# Designing a minibinder against Peptococcaceae acetyl-coenzyme A synthetase

Target, acetyl-coenzyme A synthetase (possibly one domain of it): MGVCSLRAVQEEMGLIDGRQRDGIVVDRQFVSYFLIESALLEYPGVIEAGAVSDCVDRQDPAESQVLRIFLSLDDSVKVDFEALQEGVKEYIRRKFGFKGPIIVREREKLPMTRSGKIMRTILKEWS

Starting binder, 65 residues: SIIDRIIQGMTMSELLALYEILLRRYFELRDKGKNKKEQRAIKRILYKLRFRMDEKVYEWIRENQ

Backbone model:
Amino acid sequence: MGVCSLRAVQEEMGLIDGRQRDGIVVDRQFVSYFLIESALLEYPGVIEAGAVSDCVDRQDPAESQVLRIFLSLDDSVKVDFEALQEGVKEYIRRKFGFKGPIIVREREKLPMTRSGKIMRTILKEWS
Amino acid sequence: SIIDRIIQGMTMSELLALYEILLRRYFELRDKGKNKKEQRAIKRILYKLRFRMDEKVYEWIRENQ
């Protein structure tokens, strides 16, 4: 399956902890970047969404996660980006329960493969 | 929604074909920087298709364990 990955399916199970690079851990449950991006695409004005994370403390990665969100936006919502940033953060915290830092940035276009998948190595470089 | 019901009933081959058609249109619009509302609508459908294709793969894996 060129556009679907076995990893994305396994990540929804939440109990299989070998997929650390494609999501975050919240309350001992795995939450994929794909699910975070899907939720963000429902937020008004969002055209593209890319999610990655890193950790501040390599000795405690699950408890020191930082979630980084990159958005491509409709022009109509760019007028008050600070308000959008705070709204998006609140939306993600409420929907997924993530309590760590959330960083939201705007980009005109997100890096994608020819199959439409987010190029997360580039998102990490932008962080 | 109607779109959700249609996607639910599609075969993997139909899902892949629709995904390819919509992805090509998405990149065309994206490259021109036009029709942002259409871009948003297509992107949301692309993610719904990816989600549905992932579900079908998961079902296959479970049935073949």
């Amino acid at each position: 399956m060129g556009v679907c990955s076995l990893r994305a399916v396994q990540e929804e199970m939440g109990l299989i902890d070998g997929r650390q690079r494609d999501g975050i851990v919240v309350d001992r449950q795995f939450v994929s970047y794909f699910l975070i991006e899907s939720a963000l695409l429902e937020y008004p004005g969002v055209i593209e969404a890319g999610a990655v994370s890193d950790c501040v403390d390599r000795q405690d990665p699950a408890e020191s996660q930082v979630l980084r969100i990159f958005l491509s936006l409709d022009d109509s919502v760019k007028v008050d980006f600070e308000a959008l940033q705070e709204g998006v953060k609140e939306y993600i915290r409420r929907k997924f329960g993530f309590k760590g830092p959330i960083i939201v940035r705007e980009r005109e276009k997100l890096p994608m493969t020819r199959s439409g998948k987010i190029m997360r190595t580039i998102l990490k470089e932008w962080s | 929604s109607i779109i959700d019901r249609i996607i639910q009933g599609m075969t993997m081959s139909e899902l892949l074909a629709l995904y390819e058609i919509l992805l090509r249109r998405y990149f065309e619009l994206r490259d021109k920087g036009k029709n942002k509302k259409e871009q948003r609508a297509i992107k949301r459908i692309l993610y719904k298709l990816r989600f549905r294709m992932d579900e079908k793969v998961y079902e296959w894996i479970r049935e073949n364990q």

The structures, and every verdict of better or worse below, come from computed predictions of the interface; no affinity was measured.

## M53I/Y58A

Both mutations sat in the binder's helix 3. Met53 had no steady contact with the target, while Tyr58 packed against the target's Val9. The predicted effect was neutral, and the starting design remained the best design so far. Ile53 still touched nothing steadily, and Ala58 lost the Val9 contact. That contact probably contributed little.

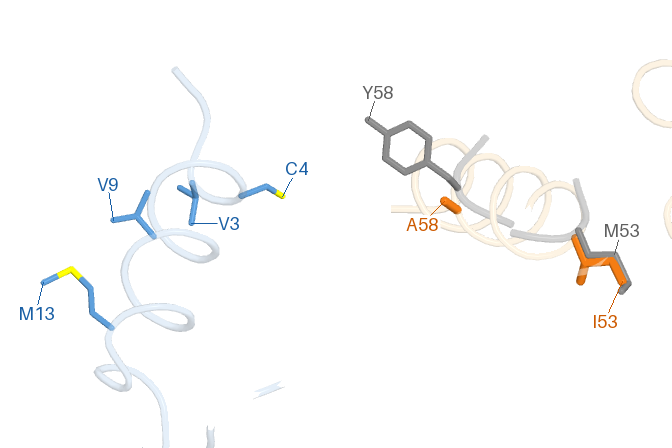
M53I and Y58A beside the target's Val3, Cys4, Val9 and Met13, with old side chains in gray, new ones in orange and target residues in blue. In every panel, a dashed line is a polar contact in that particular model; the text follows the consensus of the predictions, so the two can differ.

## R30K/K36T

Arg30, in helix 2, formed a salt bridge with the target's Glu48, packed on Glu48 and Lys109, and hydrogen-bonded through its side chain to the backbone of Leu110. Its own backbone also hydrogen-bonded to Lys109. Lys36, in helix 3, packed on the target's Ile47. Computed binding went down sharply, and the candidate was dropped. Its pose was too uncertain for new contacts to be read. Lysine keeps arginine's charge but can form fewer hydrogen bonds, which may be part of the loss.

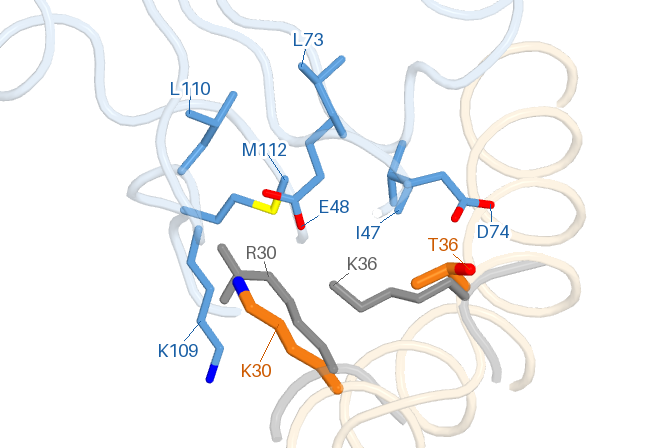
R30K and K36T, laid onto the earlier design's pose, near the target's Ile47, Glu48, Asp74, Lys109 and Leu110.

## F27W/R30K

Phe27, in helix 2, packed on the target's Met112; Arg30 held Glu48, Lys109 and Leu110 as before. This candidate was predicted to bind far more weakly and was not carried forward. Trp27 kept Met112 and added a side-chain hydrogen bond to the backbone of Arg114. Lys30 kept the Glu48 salt bridge but lost the contacts with Lys109 and Leu110, and the binder's Tyr26 moved its packing from Glu48 to Met112. Charge alone, it seems, does not replace Arg30.

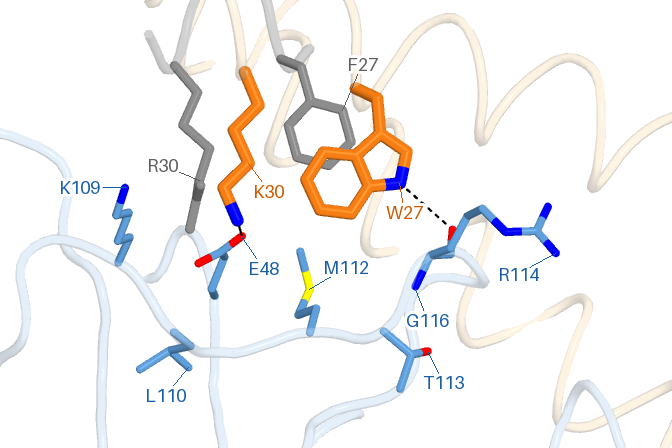
F27W and R30K near the target's Glu48, Lys109, Leu110, Met112 and Arg114.

## L23M/R30L

Leu23, in helix 2, packed on the target's Ser115 and Gly116, one helical turn before Phe27. Arg30 again supplied the salt bridge and hydrogen bonds. The result was a much poorer predicted binder, so the best design so far stood. No reliable pose was available to show what replaced the old contacts. Leucine has neither charge nor hydrogen-bonding groups in its side chain, so it could not pair with Glu48 as arginine did.

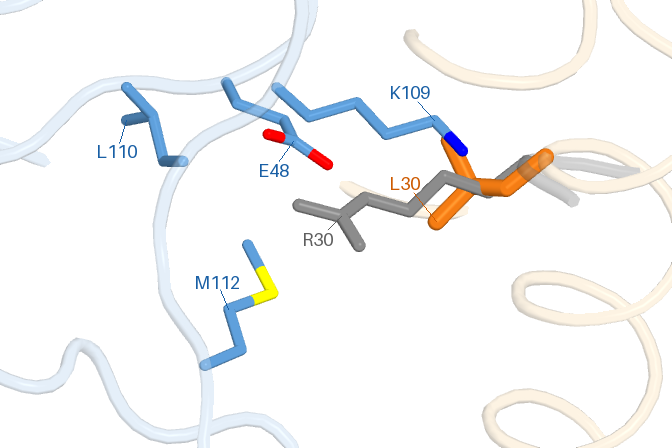
R30L, laid onto the earlier design's pose, near the target's Glu48, Lys109, Leu110 and Met112.

## Y47L/Y58F

Tyr47, in helix 3, packed on the target's Phe34, Glu37, Ser38 and Leu41 and hydrogen-bonded to Glu37. Tyr58 packed on Val9. Computed binding went down, and the candidate was set aside. Leu47 still packed on Phe34, Ser38 and Leu41 but lost Glu37, and Phe58 had no steady contact. The pose also shifted, bringing Arg30 near the target's Lys109 and Lys36 near its Lys78, pairs of like charge. Leucine's lack of a hydroxyl probably explains the lost hydrogen bond.

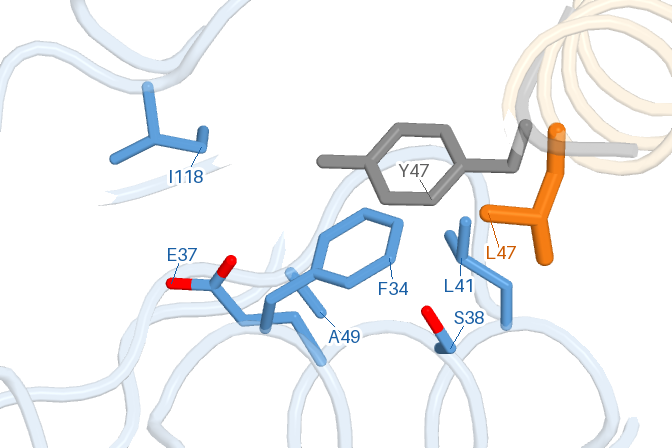
Y47L near the target's Phe34, Glu37, Ser38 and Leu41.

## F27H/R30L

Here Phe27, packed on Met112, and Arg30, bound to Glu48, Lys109 and Leu110, changed together. The predicted effect was strongly negative, and neither mutation was kept. The pose was again too uncertain to describe. Histidine is more polar than phenylalanine and so likely a poorer partner for Met112, while leucine gave up arginine's charge; the two effects cannot be separated.

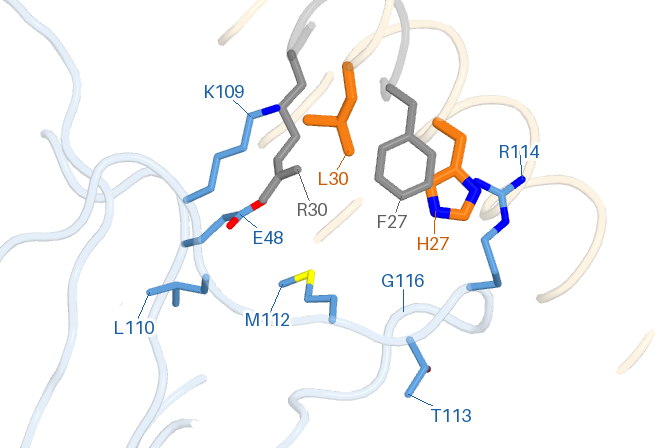
F27H and R30L near the target's Glu48, Lys109, Leu110, Met112 and Arg114.

## L16F/I61L

Leu16, in helix 2, and Ile61, near the end of helix 3, both lacked steady contacts with the target. Computed binding hardly moved, and the best design so far was unchanged. The new Phe16 and Leu61 made no steady contacts either. Exchanging one hydrophobic residue for another away from the interface would be expected to matter little.

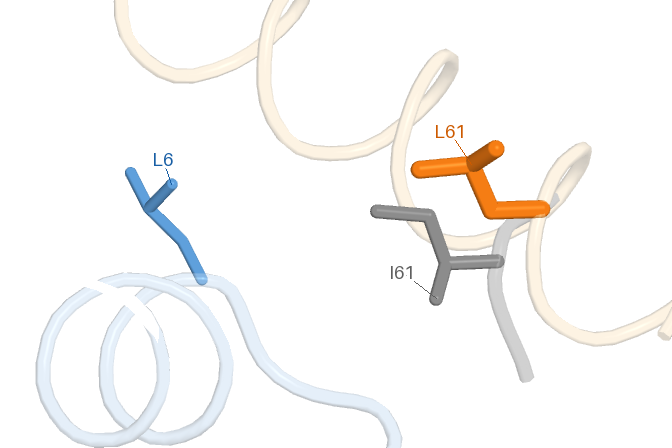
I61L beside the target's Leu6.

## Y47R/D54I

Tyr47 packed on Phe34, Glu37, Ser38 and Leu41 and hydrogen-bonded to Glu37, while Asp54, two turns further along helix 3, had no steady contact. The candidate was predicted to bind much more weakly and was rejected. Arg47 formed a salt bridge with the target's Glu42, and Ile54 packed on its Met13 and Phe34. Yet the pose shifted, and the binder's Arg40 lost hydrogen bonds to the backbone of Leu41, Glu42 and Tyr43. The new salt bridge apparently did not make up for losing the tyrosine and those bonds.

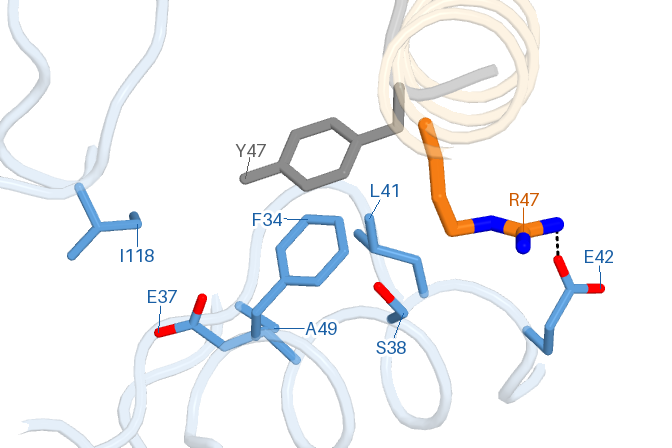
Y47R near the target's Phe34, Glu37, Ser38, Leu41 and Glu42.

## L23M/Y47T

Leu23 packed on Ser115 and Gly116; Tyr47 covered the target's Phe34 to Leu41 helix and bonded to Glu37. Together the mutations made a far poorer predicted binder, and the best design so far held. Met23 kept both of its contacts. Thr47 kept Phe34, Ser38 and Leu41 but lost Glu37, while Arg40 lost its bond to the Glu42 backbone and Arg44 its packing on Leu41. Threonine is much smaller than tyrosine and has no ring, so it probably covers this surface less well.

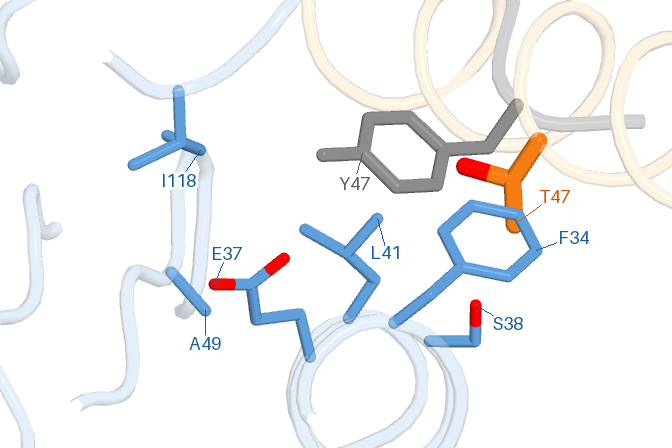
Y47T near the target's Phe34, Glu37, Ser38 and Leu41.

## F27Y/R30Q

Phe27 packed on Met112, and Arg30 carried the Glu48 salt bridge and the hydrogen bonds to Lys109 and Leu110. Computed binding fell steeply, so neither mutation was retained. Tyr27 kept Met112 and gained a side-chain hydrogen bond to the backbone of Thr113. Gln30 still hydrogen-bonded to Glu48 and packed on Lys109. Glutamine is neutral, however, so the salt bridge was gone, a likely part of the loss.

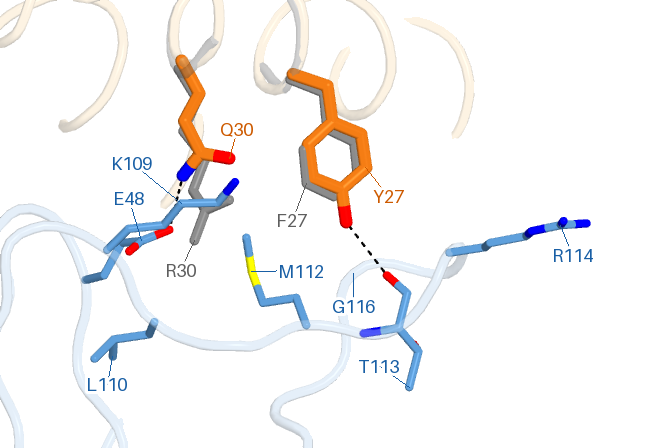
F27Y and R30Q near the target's Glu48, Lys109, Leu110, Met112 and Thr113.

## L23S/D54E

Leu23 packed on Ser115 and Gly116, whereas Asp54 had no steady contact. The candidate was predicted to bind far more weakly and went no further. Ser23 had only a marginal contact with the target's Arg114, while Glu54 packed on Leu15 and Ile16. Serine is small and polar, so it probably could not replace leucine's packing. Several new contacts formed elsewhere, including Tyr19 on Met13, without rescuing the prediction.

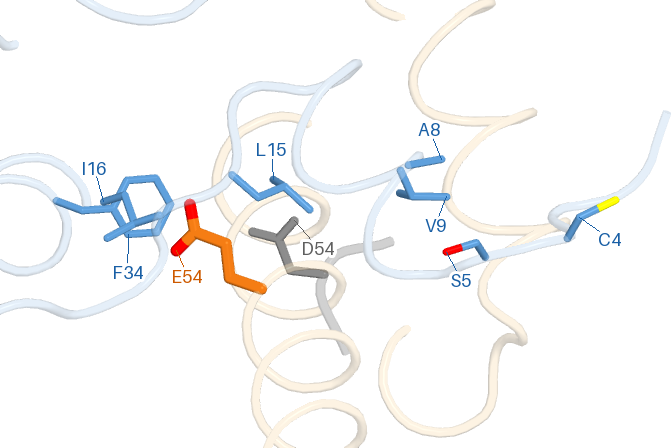
D54E near the target's Val9, Leu15, Ile16 and Phe34.

## K37R/Y47L

Lys37, early in helix 3, was only marginally in contact with the target's Asp74. Tyr47 had its usual packing and its bond to Glu37. The predicted effect was strongly negative, leaving the best design so far in place. Arg37 touched Asp74 no better, and Leu47 again lost Glu37. The pose shifted, and Arg40 lost its bonds to the backbone of Leu41 and Glu42. Losing tyrosine's ring and hydroxyl is a plausible contributor.

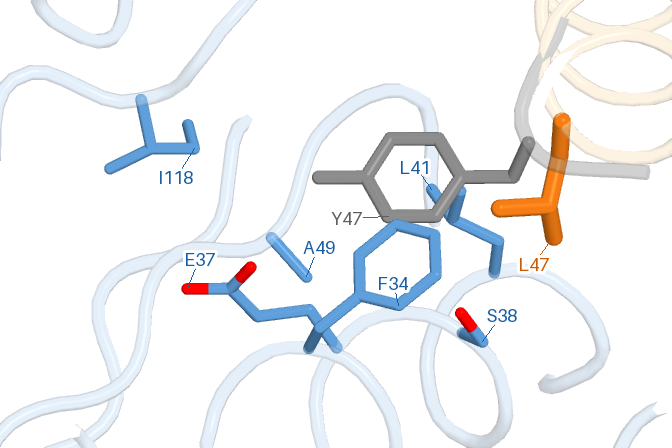
Y47L near the target's Phe34, Glu37, Ser38 and Leu41.

## D54M/Y58A

Asp54 had no steady contact, and Tyr58 packed on Val9, both in helix 3. This candidate was predicted to bind more tightly and became the best design so far. Met54 packed on the target's Val9, Met13 and Phe34, while Ala58 made no steady contact. Replacing a charged side chain with a hydrophobic one beside this largely hydrophobic patch probably helped. Y58A had been neutral alongside M53I, which points towards D54M without proving it.

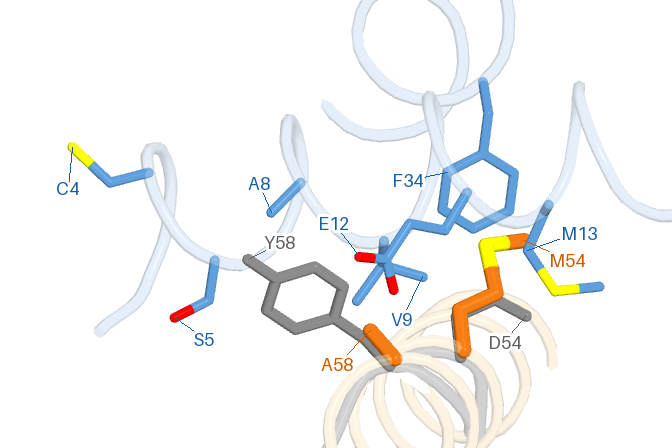
D54M and Y58A near the target's Val9, Met13 and Phe34.

## Y19F/R44N

Tyr19, in helix 2, hydrogen-bonded to the backbone of the target's Ser115. Arg44, in helix 3, packed on Leu41 and formed a salt bridge with Glu42. Computed binding dropped heavily, and the D54M/Y58A design stayed in front. Phe19 and Asn44 kept only marginal contacts with Ser115 and Leu41. Phenylalanine lacks the hydroxyl and asparagine the charge, so both original polar interactions were lost. A new bond from Arg50 to the Ser115 backbone did not offset this.

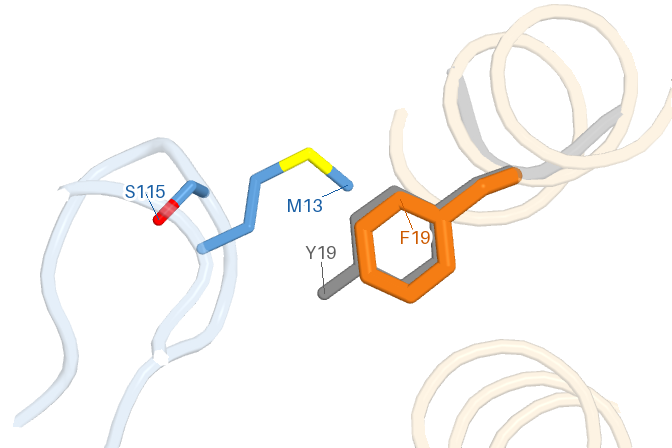
Y19F near the target's Met13 and Ser115, with the old binder laid onto the new pose.

## Y26N/Q39R

Tyr26, in helix 2, packed on and hydrogen-bonded to the target's Glu48; Gln39, in helix 3, was marginally in contact with Ile47. The result was a much poorer predicted binder, and it was discarded. The pose could not be trusted, so the new contacts are unknown. Asparagine is smaller and has no aromatic ring, which may have cost packing at Glu48.

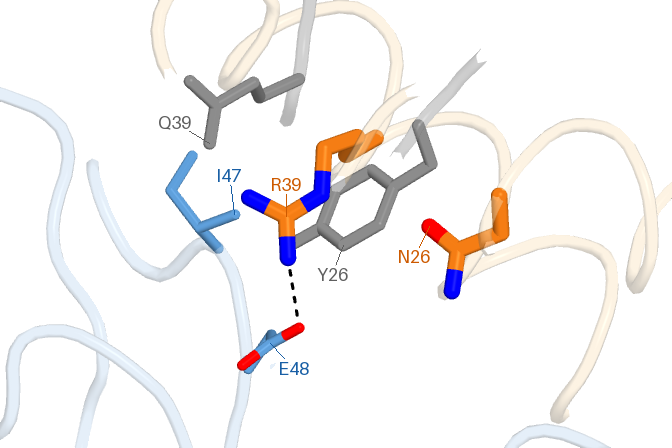
Y26N and Q39R near the target's Ile47 and Glu48.

## D31N/Q39D

Asp31, at the end of helix 2, was marginally in contact with the target's Lys109, as was Gln39 with Ile47. The candidate was nonetheless predicted to bind far more weakly, and both mutations were abandoned. Asn31 and Asp39 kept those slight contacts, but Lys36 lost its packing on Ile47. These changes do not explain so large a drop.

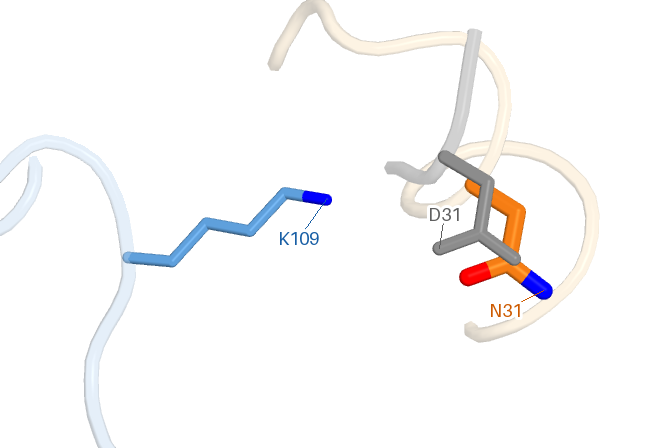
D31N beside the target's Lys109.

## K43M/F51Y

Lys43 packed on the target's Leu41, and Phe51 on its Phe34, both from helix 3. The combination was a better predicted binder and replaced the best design so far. Met43 packed on Leu41 and also reached Met112, while Tyr51 kept Phe34; Arg40 gained packing on Gly45. An uncharged, hydrophobic side chain probably suits the ground between Leu41 and Met112 better than lysine, though the share owed to F51Y is unknown.

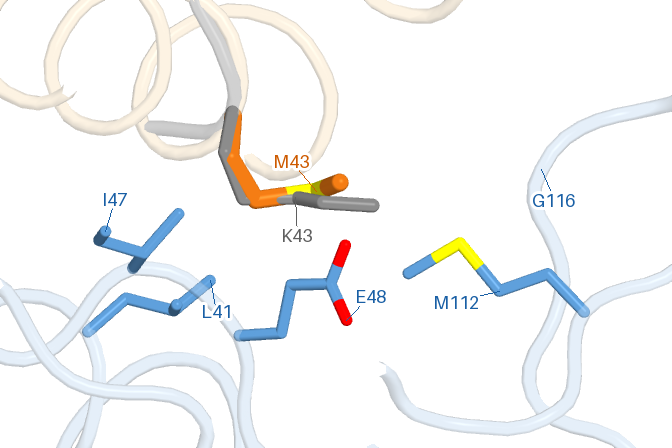
K43M near the target's Leu41, Ile47, Glu48 and Met112.

## R30Y/M43R

Arg30 now held the Glu48 salt bridge, packing on Lys109 and the bond to the Leu110 backbone, and Met43 packed on Leu41 and Met112. The candidate was predicted to bind more weakly, so the K43M/F51Y design was retained. Tyr30 kept the Leu110 bond and packed on Glu48, Lys109 and Met112. Arg43 kept its packing and added a bond to the Gly116 backbone. But Tyr30 cannot form a salt bridge, and Lys37 also lost the one it had with Asp74. Lost charge pairing is a likely cause.

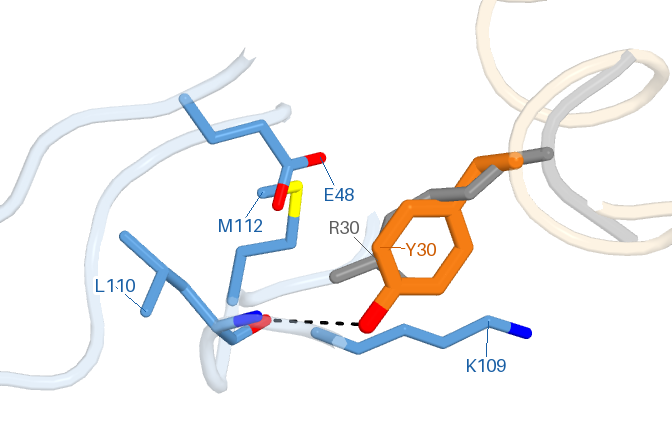
R30Y near the target's Glu48, Lys109, Leu110 and Met112, with the old binder laid onto the new pose.

## The final design

The overall best was the K43M/F51Y design, which also carried D54M/Y58A. It is predicted to bind much more tightly than the starting binder.

Final binder: SIIDRIIQGMTMSELLALYEILLRRYFELRDKGKNKKEQRAIMRILYKLRYRMMEKVAEWIRENQ

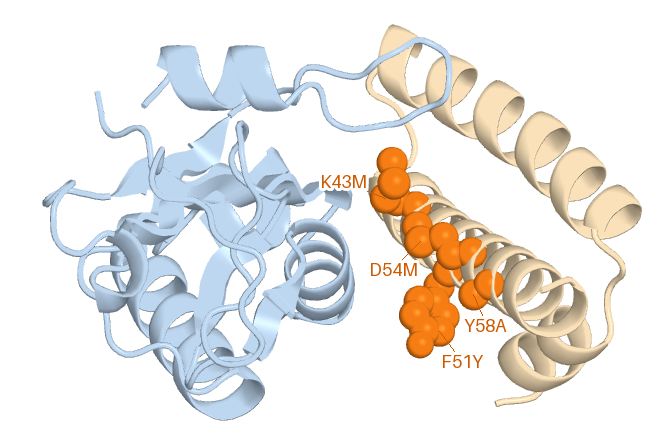
The whole final complex, with the target in pale blue, the binder in pale orange and the side chains that differ from the start as orange spheres.

## What this target wants from a binder

The predictions favor two binder helices that combine hydrophobic packing with well-placed polar groups. In helix 2, position 30 most clearly calls for arginine: lysine, leucine, glutamine and tyrosine all came out worse, though always beside a second mutation. Keeping only the Glu48 salt bridge, or only the Leu110 bond, was not enough. Tyrosine at 19 and 26, leucine at 23 and phenylalanine at 27 are the safer choices, but their replacements were never tested alone.

In helix 3, position 47 favors tyrosine, which pairs an aromatic ring with a bond to Glu37; leucine, threonine and arginine all accompanied losses. Arginine at 44 can pair with Glu42. Arg40 holds the backbone from Leu41 to Val46 but was never varied, so its importance is only inferred. Methionine at 43 and 54 is favored for reaching Leu41 and Met112, and Val9, Met13 and Phe34, respectively. Position 51 accepts phenylalanine or tyrosine against Phe34, and position 58 tolerates alanine.

What the predictions advise against is giving up arginine at 30 or tyrosine at 47, or putting a small polar residue at 23. They also warn that new contacts do not guarantee a gain: several candidates formed them and still scored worse.